Side-chain replacements in a minibinder against a muconolactone isomerase domain-containing protein

The target is a muconolactone isomerase domain-containing protein from Actinomycetes.

Target sequence: MRMMLRLQVPAEAGSQAMRAGRIGPLMQDLMKRVQPEAAYFHEQNGMRGASIVFDLESPALMPAIAEPLYQELGATVEFLPVMNMEDMQQALAEVQPDS

Starting binder sequence: SDPEQAAADADQAFAAVFLVLWEFSFRLGEMPEASIAIKFEDGGPTVSVNNPRALAELVAHLKRHLEENPDLPPVERKALERTYRDLKAEAEAN

Folding the sequences together gives this model.
Amino acid sequence: MRMMLRLQVPAEAGSQAMRAGRIGPLMQDLMKRVQPEAAYFHEQNGMRGASIVFDLESPALMPAIAEPLYQELGATVEFLPVMNMEDMQQALAEVQPDS
Amino acid sequence: SDPEQAAADADQAFAAVFLVLWEFSFRLGEMPEASIAIKFEDGGPTVSVNNPRALAELVAHLKRHLEENPDLPPVERKALERTYRDLKAEAEAN
Repeated sequence: MRMMLRLQVPAEAGSQAMRAGRIGPLMQDLMKRVQPEAAYFHEQNGMRGASIVFDLESPALMPAIAEPLYQELGATVEFLPVMNMEDMQQALAEVQPDS
Repeated sequence: SDPEQAAADADQAFAAVFLVLWEFSFRLGEMPEASIAIKFEDGGPTVSVNNPRALAELVAHLKRHLEENPDLPPVERKALERTYRDLKAEAEAN
């Protein structure tokens, strides 16, 4: 299932993680685990934010993805199902009357 | 064979670019309207930036990173150099 992981990093916790050199290894582990198709780095609510789009094979994988982000960054983490253009085209075809 | 090594190289290239962008993103607080995207596409990672100031700052950051890290693995250096050249060309076109 195509999923968006949205995270926000409190400024102090993020700065501490960066100074400690923890960002690199943490992001490498995240990328290896989820193998994202795209990522977006942005500001949100005065905090550093990222939106990471990937294929979630099972909801049972969500704690393993989120827990390092909670512990190492103090992040808030949200998982949202999302569609790309191809997914949207399929969804529209499925809701149209059969001819 | 070659497909398994090519996949590992692509992952390594994407990770190298992703890490540099993540470190740079800590400066986006100065430019709250800016965003940076990285996508996995043909030939490796593709980076886009929605803001001319953020684009110029990222180009400078990539140049400095390449200069400060002469011992980068070849796969990583190649991906970062390609990203630098692509974004520099975009910055000069705007």

All structures and binding outcomes here are computed predictions, not measurements.

The first mutant, Ile38→His in the binder's first strand, is predicted to weaken binding, so the starting design remains the reference, the best design so far. Ile38 pairs its backbone with target Ala39 and lays its side chain against Ala39 and Phe41. With histidine, the binder cannot be placed reliably. A polar ring probably suits this hydrophobic spot poorly, though there are no new contacts to inspect.

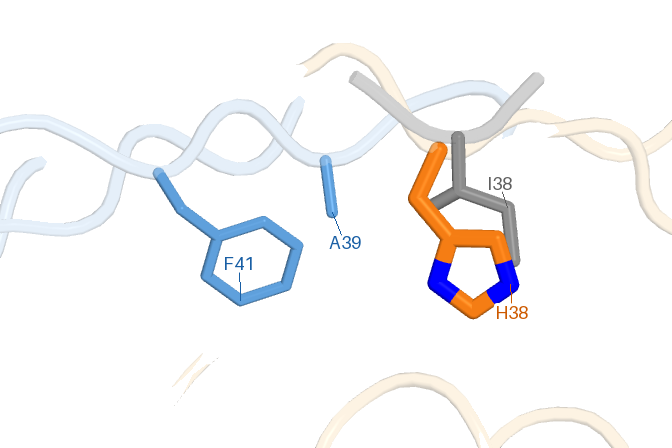
Ile38→His beside target Ala39 and Phe41, with the old side chain in gray, the new one in orange and target residues in blue. In every panel, a dashed line is a polar contact in that particular model; the description keeps to bonds found in a majority of the models.

Phe26→Glu, in the binder's first helix, is predicted to strengthen binding greatly and becomes the reference. The phenylalanine lies against target Gly14, Met18, Ile23 and Arg48, with a backbone hydrogen bond to Arg48, whereas glutamate only grazes that arginine. Nearby, binder Phe18, Leu19 and Trp22 gain contacts with target Ile52, Ile23 and Arg48 respectively, while Trp22 leaves Ala50. The benefit may come from a negative charge near the arginine, a better-seated helix, or both.

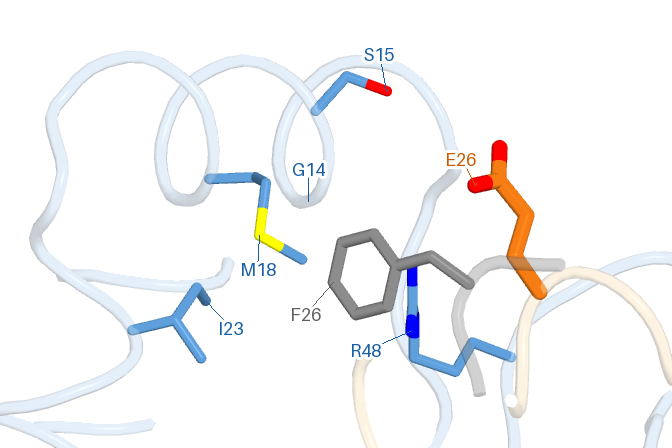
Phe26→Glu with target Gly14, Ser15, Met18, Ile23 and Arg48.

Next door, Ser25→Gln weakens predicted binding sharply and is dropped. Serine touches target Phe41 and hydrogen-bonds to Arg48. Glutamine touches both but directs its hydrogen bond to the backbone of target Gly49. Some contacts appear elsewhere, yet binder Trp22 loses target Met27 and Leu73, and binder Leu28 loses His42. The longer side chain seems to unsettle the tryptophan's hydrophobic fit.

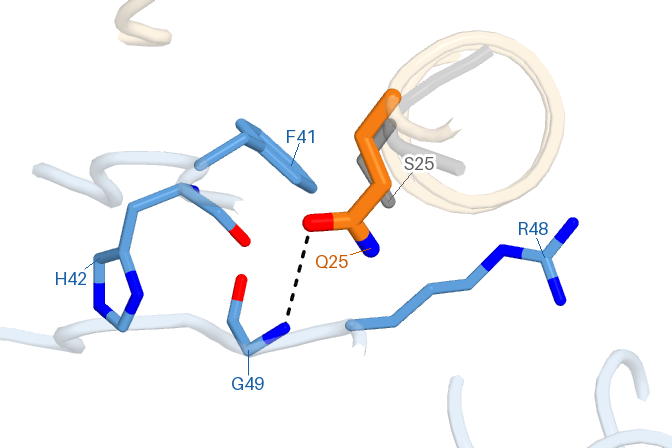
Ser25→Gln among target Phe41, His42, Arg48 and Gly49.

On the binder's strand, Ala37→Phe is predicted to weaken binding by a wide margin. Alanine rests on target Tyr40, and the phenyl ring reaches target Ala38 as well. Despite some gains elsewhere, binder Phe14 and Phe18 lose target Pro36 and Ala39 respectively, which suggests that bulk on the strand shifts the helix. Alanine stays.

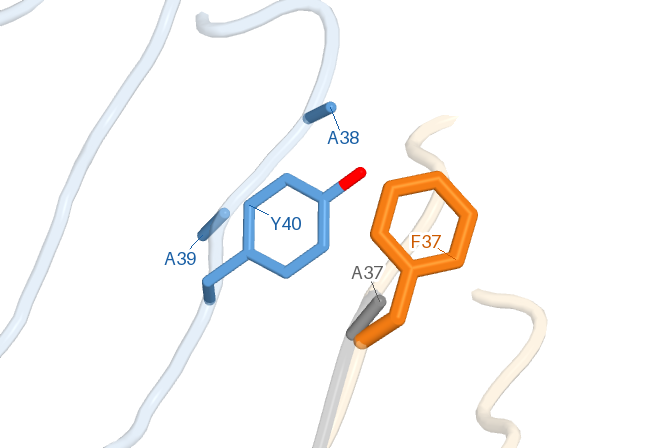
Ala37→Phe next to target Ala38, Ala39 and Tyr40.

The helix replacement Leu21→Ile weakens modelled binding and is set aside. Both isomers touch target Phe41, and binder Ile38 merely trades a contact with target Ala39 for one with Phe41, so the contacts explain little. Isoleucine branches closer to the backbone and favors helices less, which may be the cost.

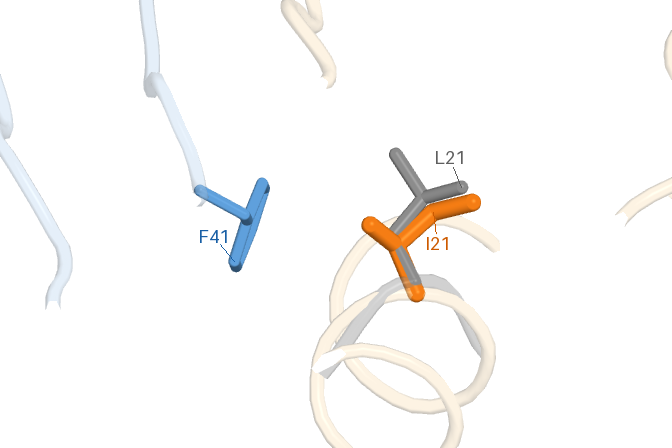
Leu21→Ile against target Phe41.

Asp11→Ser, earlier in the same helix, leaves predicted binding essentially unchanged, and the reference keeps aspartate. The aspartate only brushes target Gln35, and serine is similarly tentative with Met31 and Gln35. Neither short polar side chain appears to contribute much here.

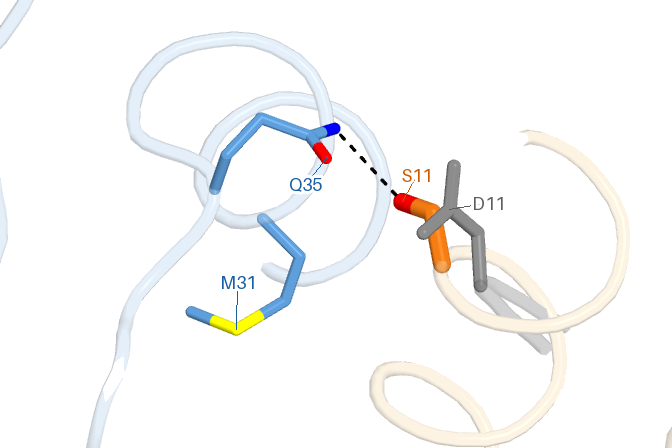
Asp11→Ser near target Met31 and Gln35.

One turn along, Ala15→Thr is predicted to strengthen binding and is carried forward. Alanine reaches only target Met31, while threonine meets both Met31 and Gln28. The modest extra bulk plausibly fills space against this target helix, outweighing the lost contact between binder Leu19 and target Ile23.

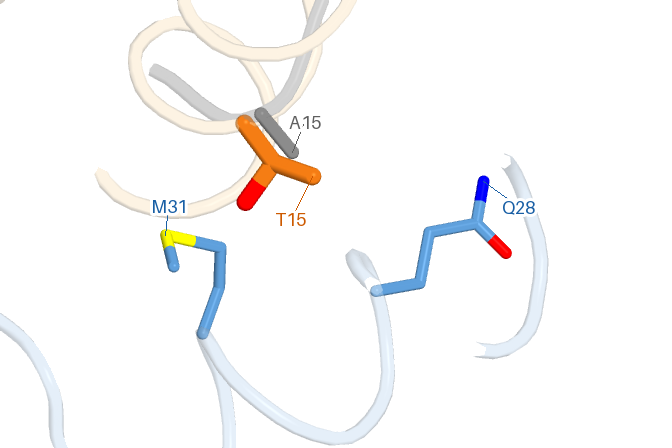
Ala15→Thr with target Gln28 and Met31.

Reversing a charge on the helix with Glu26→Arg strongly weakens predicted binding, so glutamate is retained. Where glutamate sits lightly beside target Arg48, arginine brings a second positive charge close. Binder Trp22 loses its backbone hydrogen bond to Arg48 and its contact with target Leu73, and binder Ser25 comes off target Phe41. Repulsion is the likely cause, consistent with acidic glutamate faring better here than either neutral phenylalanine or basic arginine.

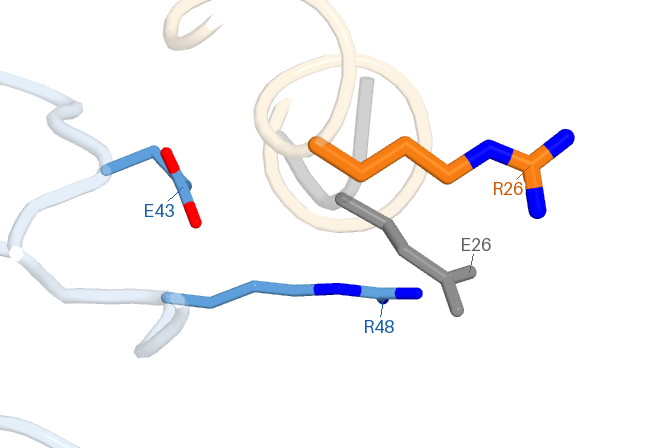
Glu26→Arg near target Glu43 and Arg48.

Trimming the strand residue with Ile36→Val makes no appreciable difference to computed binding, and isoleucine stays. Valine gives up the side-chain contact with target Phe41 but preserves the main-chain hydrogen bond to it. At this position the backbone pairing seems to matter more than the extra carbon.

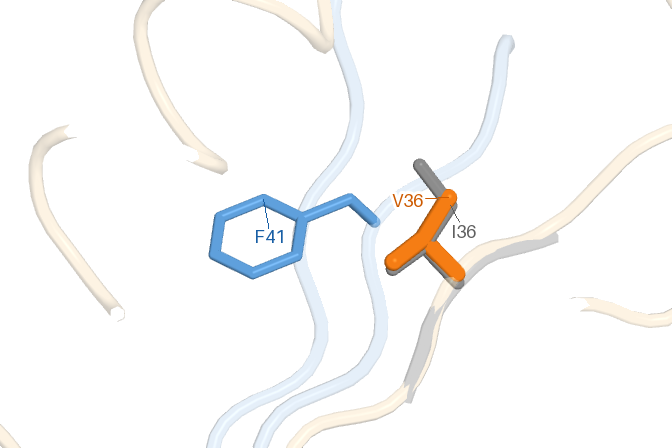
Ile36→Val beside target Phe41.

A double mutant combines Phe14→Tyr in the helix with Ala34→Lys in a loop, and it is predicted to weaken binding severely. In the reference, Phe14 nestles against target Met31 and Pro36, while Ala34 skims Phe41 and His42. The mutant yields no trustworthy bound arrangement. A hydroxyl in a nonpolar patch could be responsible, as could the long charged lysine, but the two cannot be separated and neither is kept.

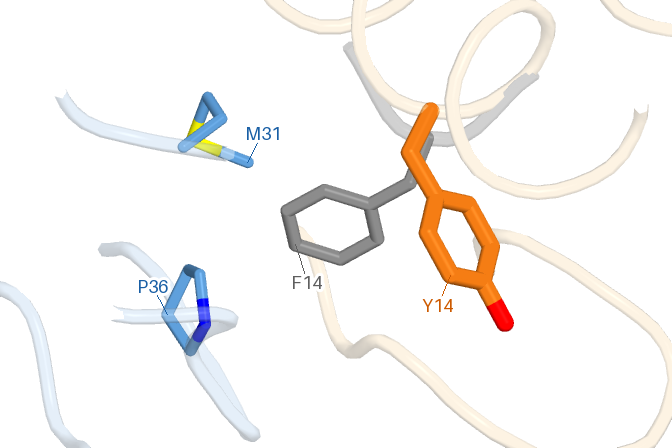
Phe14→Tyr with target Met31 and Pro36.

Back on the strand, Ala37→Lys greatly weakens predicted binding and is discarded. Lysine maintains alanine's contact with target Tyr40 and even adds a hydrogen bond to it, so the contacts do not account for the result. Confining a long, flexible, charged side chain may cost more than that bond returns.

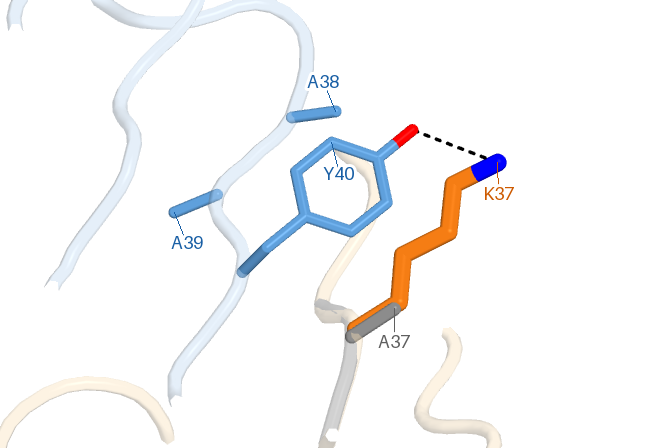
Ala37→Lys alongside target Ala38, Ala39 and Tyr40.

At the same site, Ala37→Trp is predicted to weaken binding, though less drastically. Tryptophan still meets target Tyr40, while binder Ser25 loses its hydrogen bond to target Arg48. Alanine, which remains, has outperformed every larger residue tried, suggesting a preference for a small side chain. Size cannot be the whole explanation, since the largest replacement does the least harm.

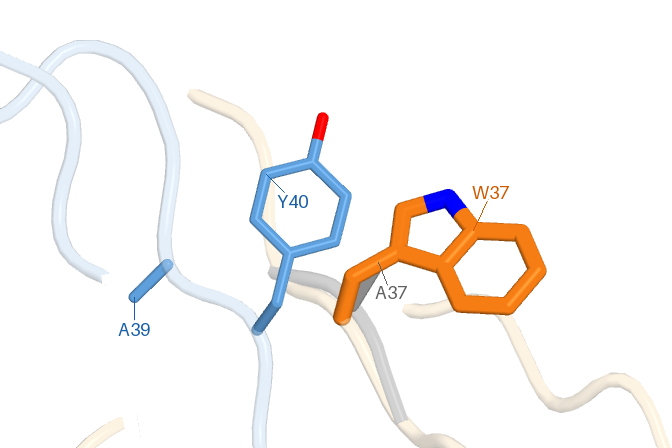
Ala37→Trp by target Ala39 and Tyr40.

Gly29→Leu, toward the end of the binder's first helix, strengthens modelled binding and joins the reference. Glycine hardly reaches target Glu43, whereas leucine lies against both Glu43 and Met47. The gain comes despite loss of the hydrogen bond from binder Ser25 to target Arg48. It probably reflects newly buried nonpolar surface, perhaps helped by leucine's greater tendency to form a helix.

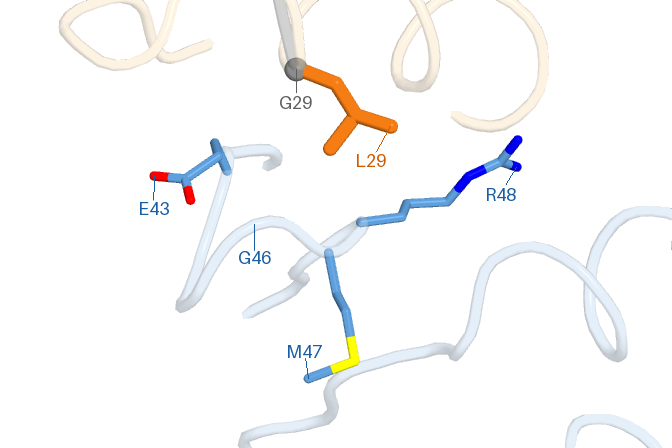
Gly29→Leu among target Glu43, Gly46, Met47 and Arg48.

With Thr15→Tyr in the helix, binding is predicted to weaken, and threonine is kept. Tyrosine preserves the contacts with target Gln28 and Met31 and adds a hydrogen bond to the backbone of Gly24. However, binder Phe18 loses target Ile52, and binder Asp11 loses a hydrogen bond that it makes to target Gln35 in the current reference. The site appears to welcome a little more than alanine, while a whole ring displaces its neighbors.

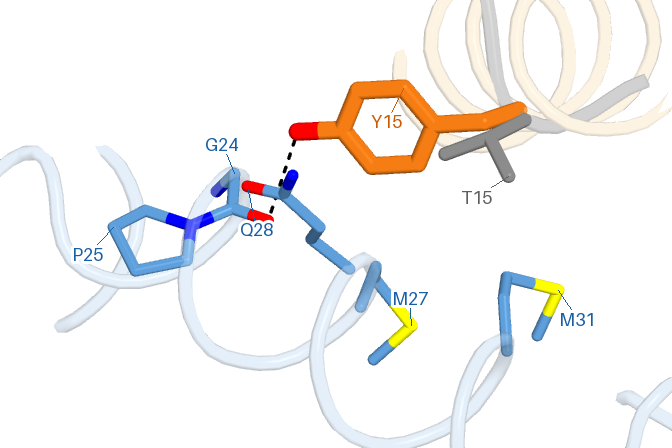
Thr15→Tyr with target Gly24, Pro25, Met27, Gln28 and Met31.

In the loop after the binder's strand, Phe40→Met is about neutral for predicted binding and is not adopted. Both residues touch target Glu37 and form the same backbone-to-backbone hydrogen bond with it, so the aromatic ring looks dispensable.

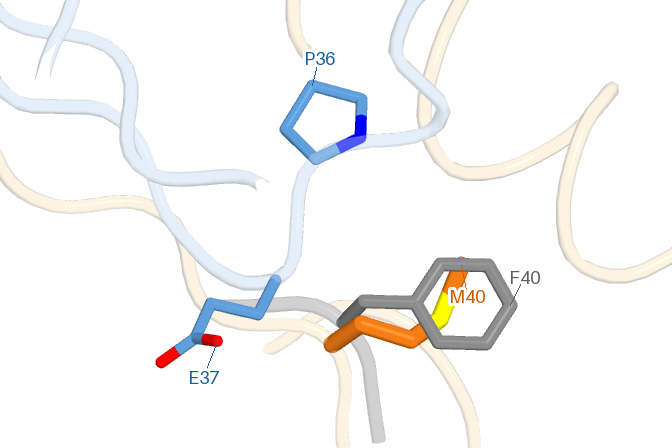
Phe40→Met near target Pro36 and Glu37.

Together, Asp11→Leu in the helix and Ser35→Val in the loop before the strand are predicted to strengthen binding, and both are kept. Leucine exchanges the hydrogen bond to target Gln35 for contacts with Met31 and Lys32. Valine settles against target Tyr40, where serine only brushed Phe41 and His42. Binder Leu19 regains target Ile23 and binder Ser25 recovers its hydrogen bond to Arg48, although binder Glu26 loses the salt bridge it has by now formed with that arginine. Added hydrophobic contact at the edges is a reasonable explanation, but neither replacement can be credited alone.

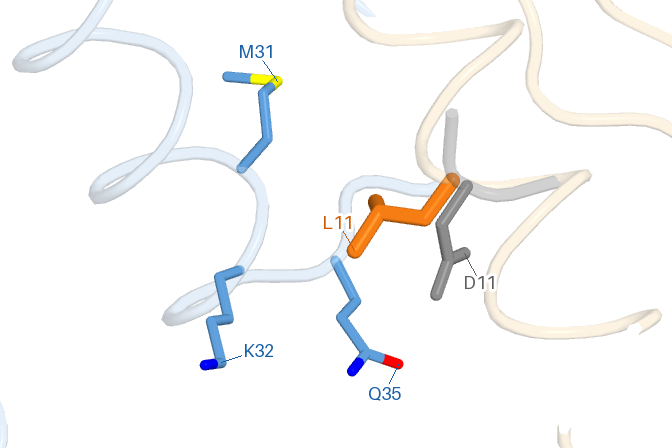
Asp11→Leu with target Met31, Lys32 and Gln35.

This last mutant is the best of the series and is predicted to bind far more strongly than the starting design, with a confidently modelled interface. It carries Asp11→Leu, Ala15→Thr, Phe26→Glu, Gly29→Leu and Ser35→Val.

Final binder sequence: SDPEQAAADALQAFTAVFLVLWEFSERLLEMPEAVIAIKFEDGGPTVSVNNPRALAELVAHLKRHLEENPDLPPVERKALERTYRDLKAEAEAN

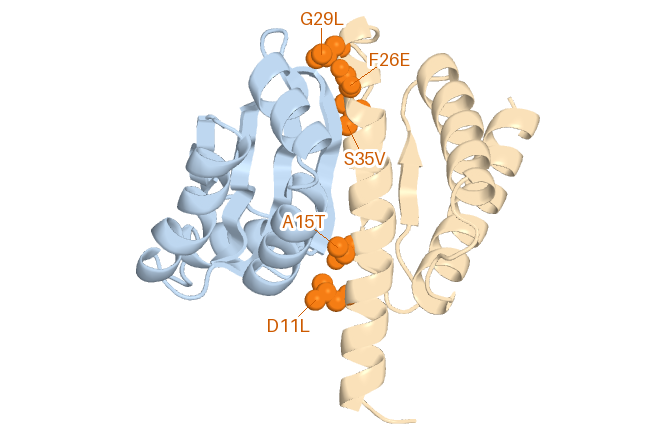
The whole final complex, with the target in pale blue, the binder in pale orange and side chains that differ from the start as orange spheres.

For this target, the predictions favor a hydrophobic helix face beside a strand that pairs with the target's own. On the helix, binder Phe14 covers target Met31 and Pro36, while binder Phe18 and Trp22 span the surface between target Met27 and Phe41, flanked by binder Leu19, Leu21 and Leu28. Phe18 and Trp22 are never replaced, so their importance is inferred from contacts alone. Binder residues 36, 38 and 40 form backbone hydrogen bonds with target Phe41, Ala39 and Glu37 respectively. Position 36 tolerates valine and position 40 methionine, whereas position 38 prefers isoleucine to histidine.

Around this core, the favored binder has a compact threonine at 15, leucine rather than isoleucine at 21, a small serine at 25, an acidic residue at 26 near target Arg48, leucine at 29 against target Met47, and alanine at 37. Nonpolar residues at 11 and 35 are favored as a pair. The predictions argue against a positive charge at 26, long or bulky side chains at 15, 25 and 37, and tyrosine at 14 combined with lysine at 34. A new hydrogen bond is a poor guide on its own, since binder Gln25, Lys37 and Tyr15 each make one and each is predicted to weaken binding.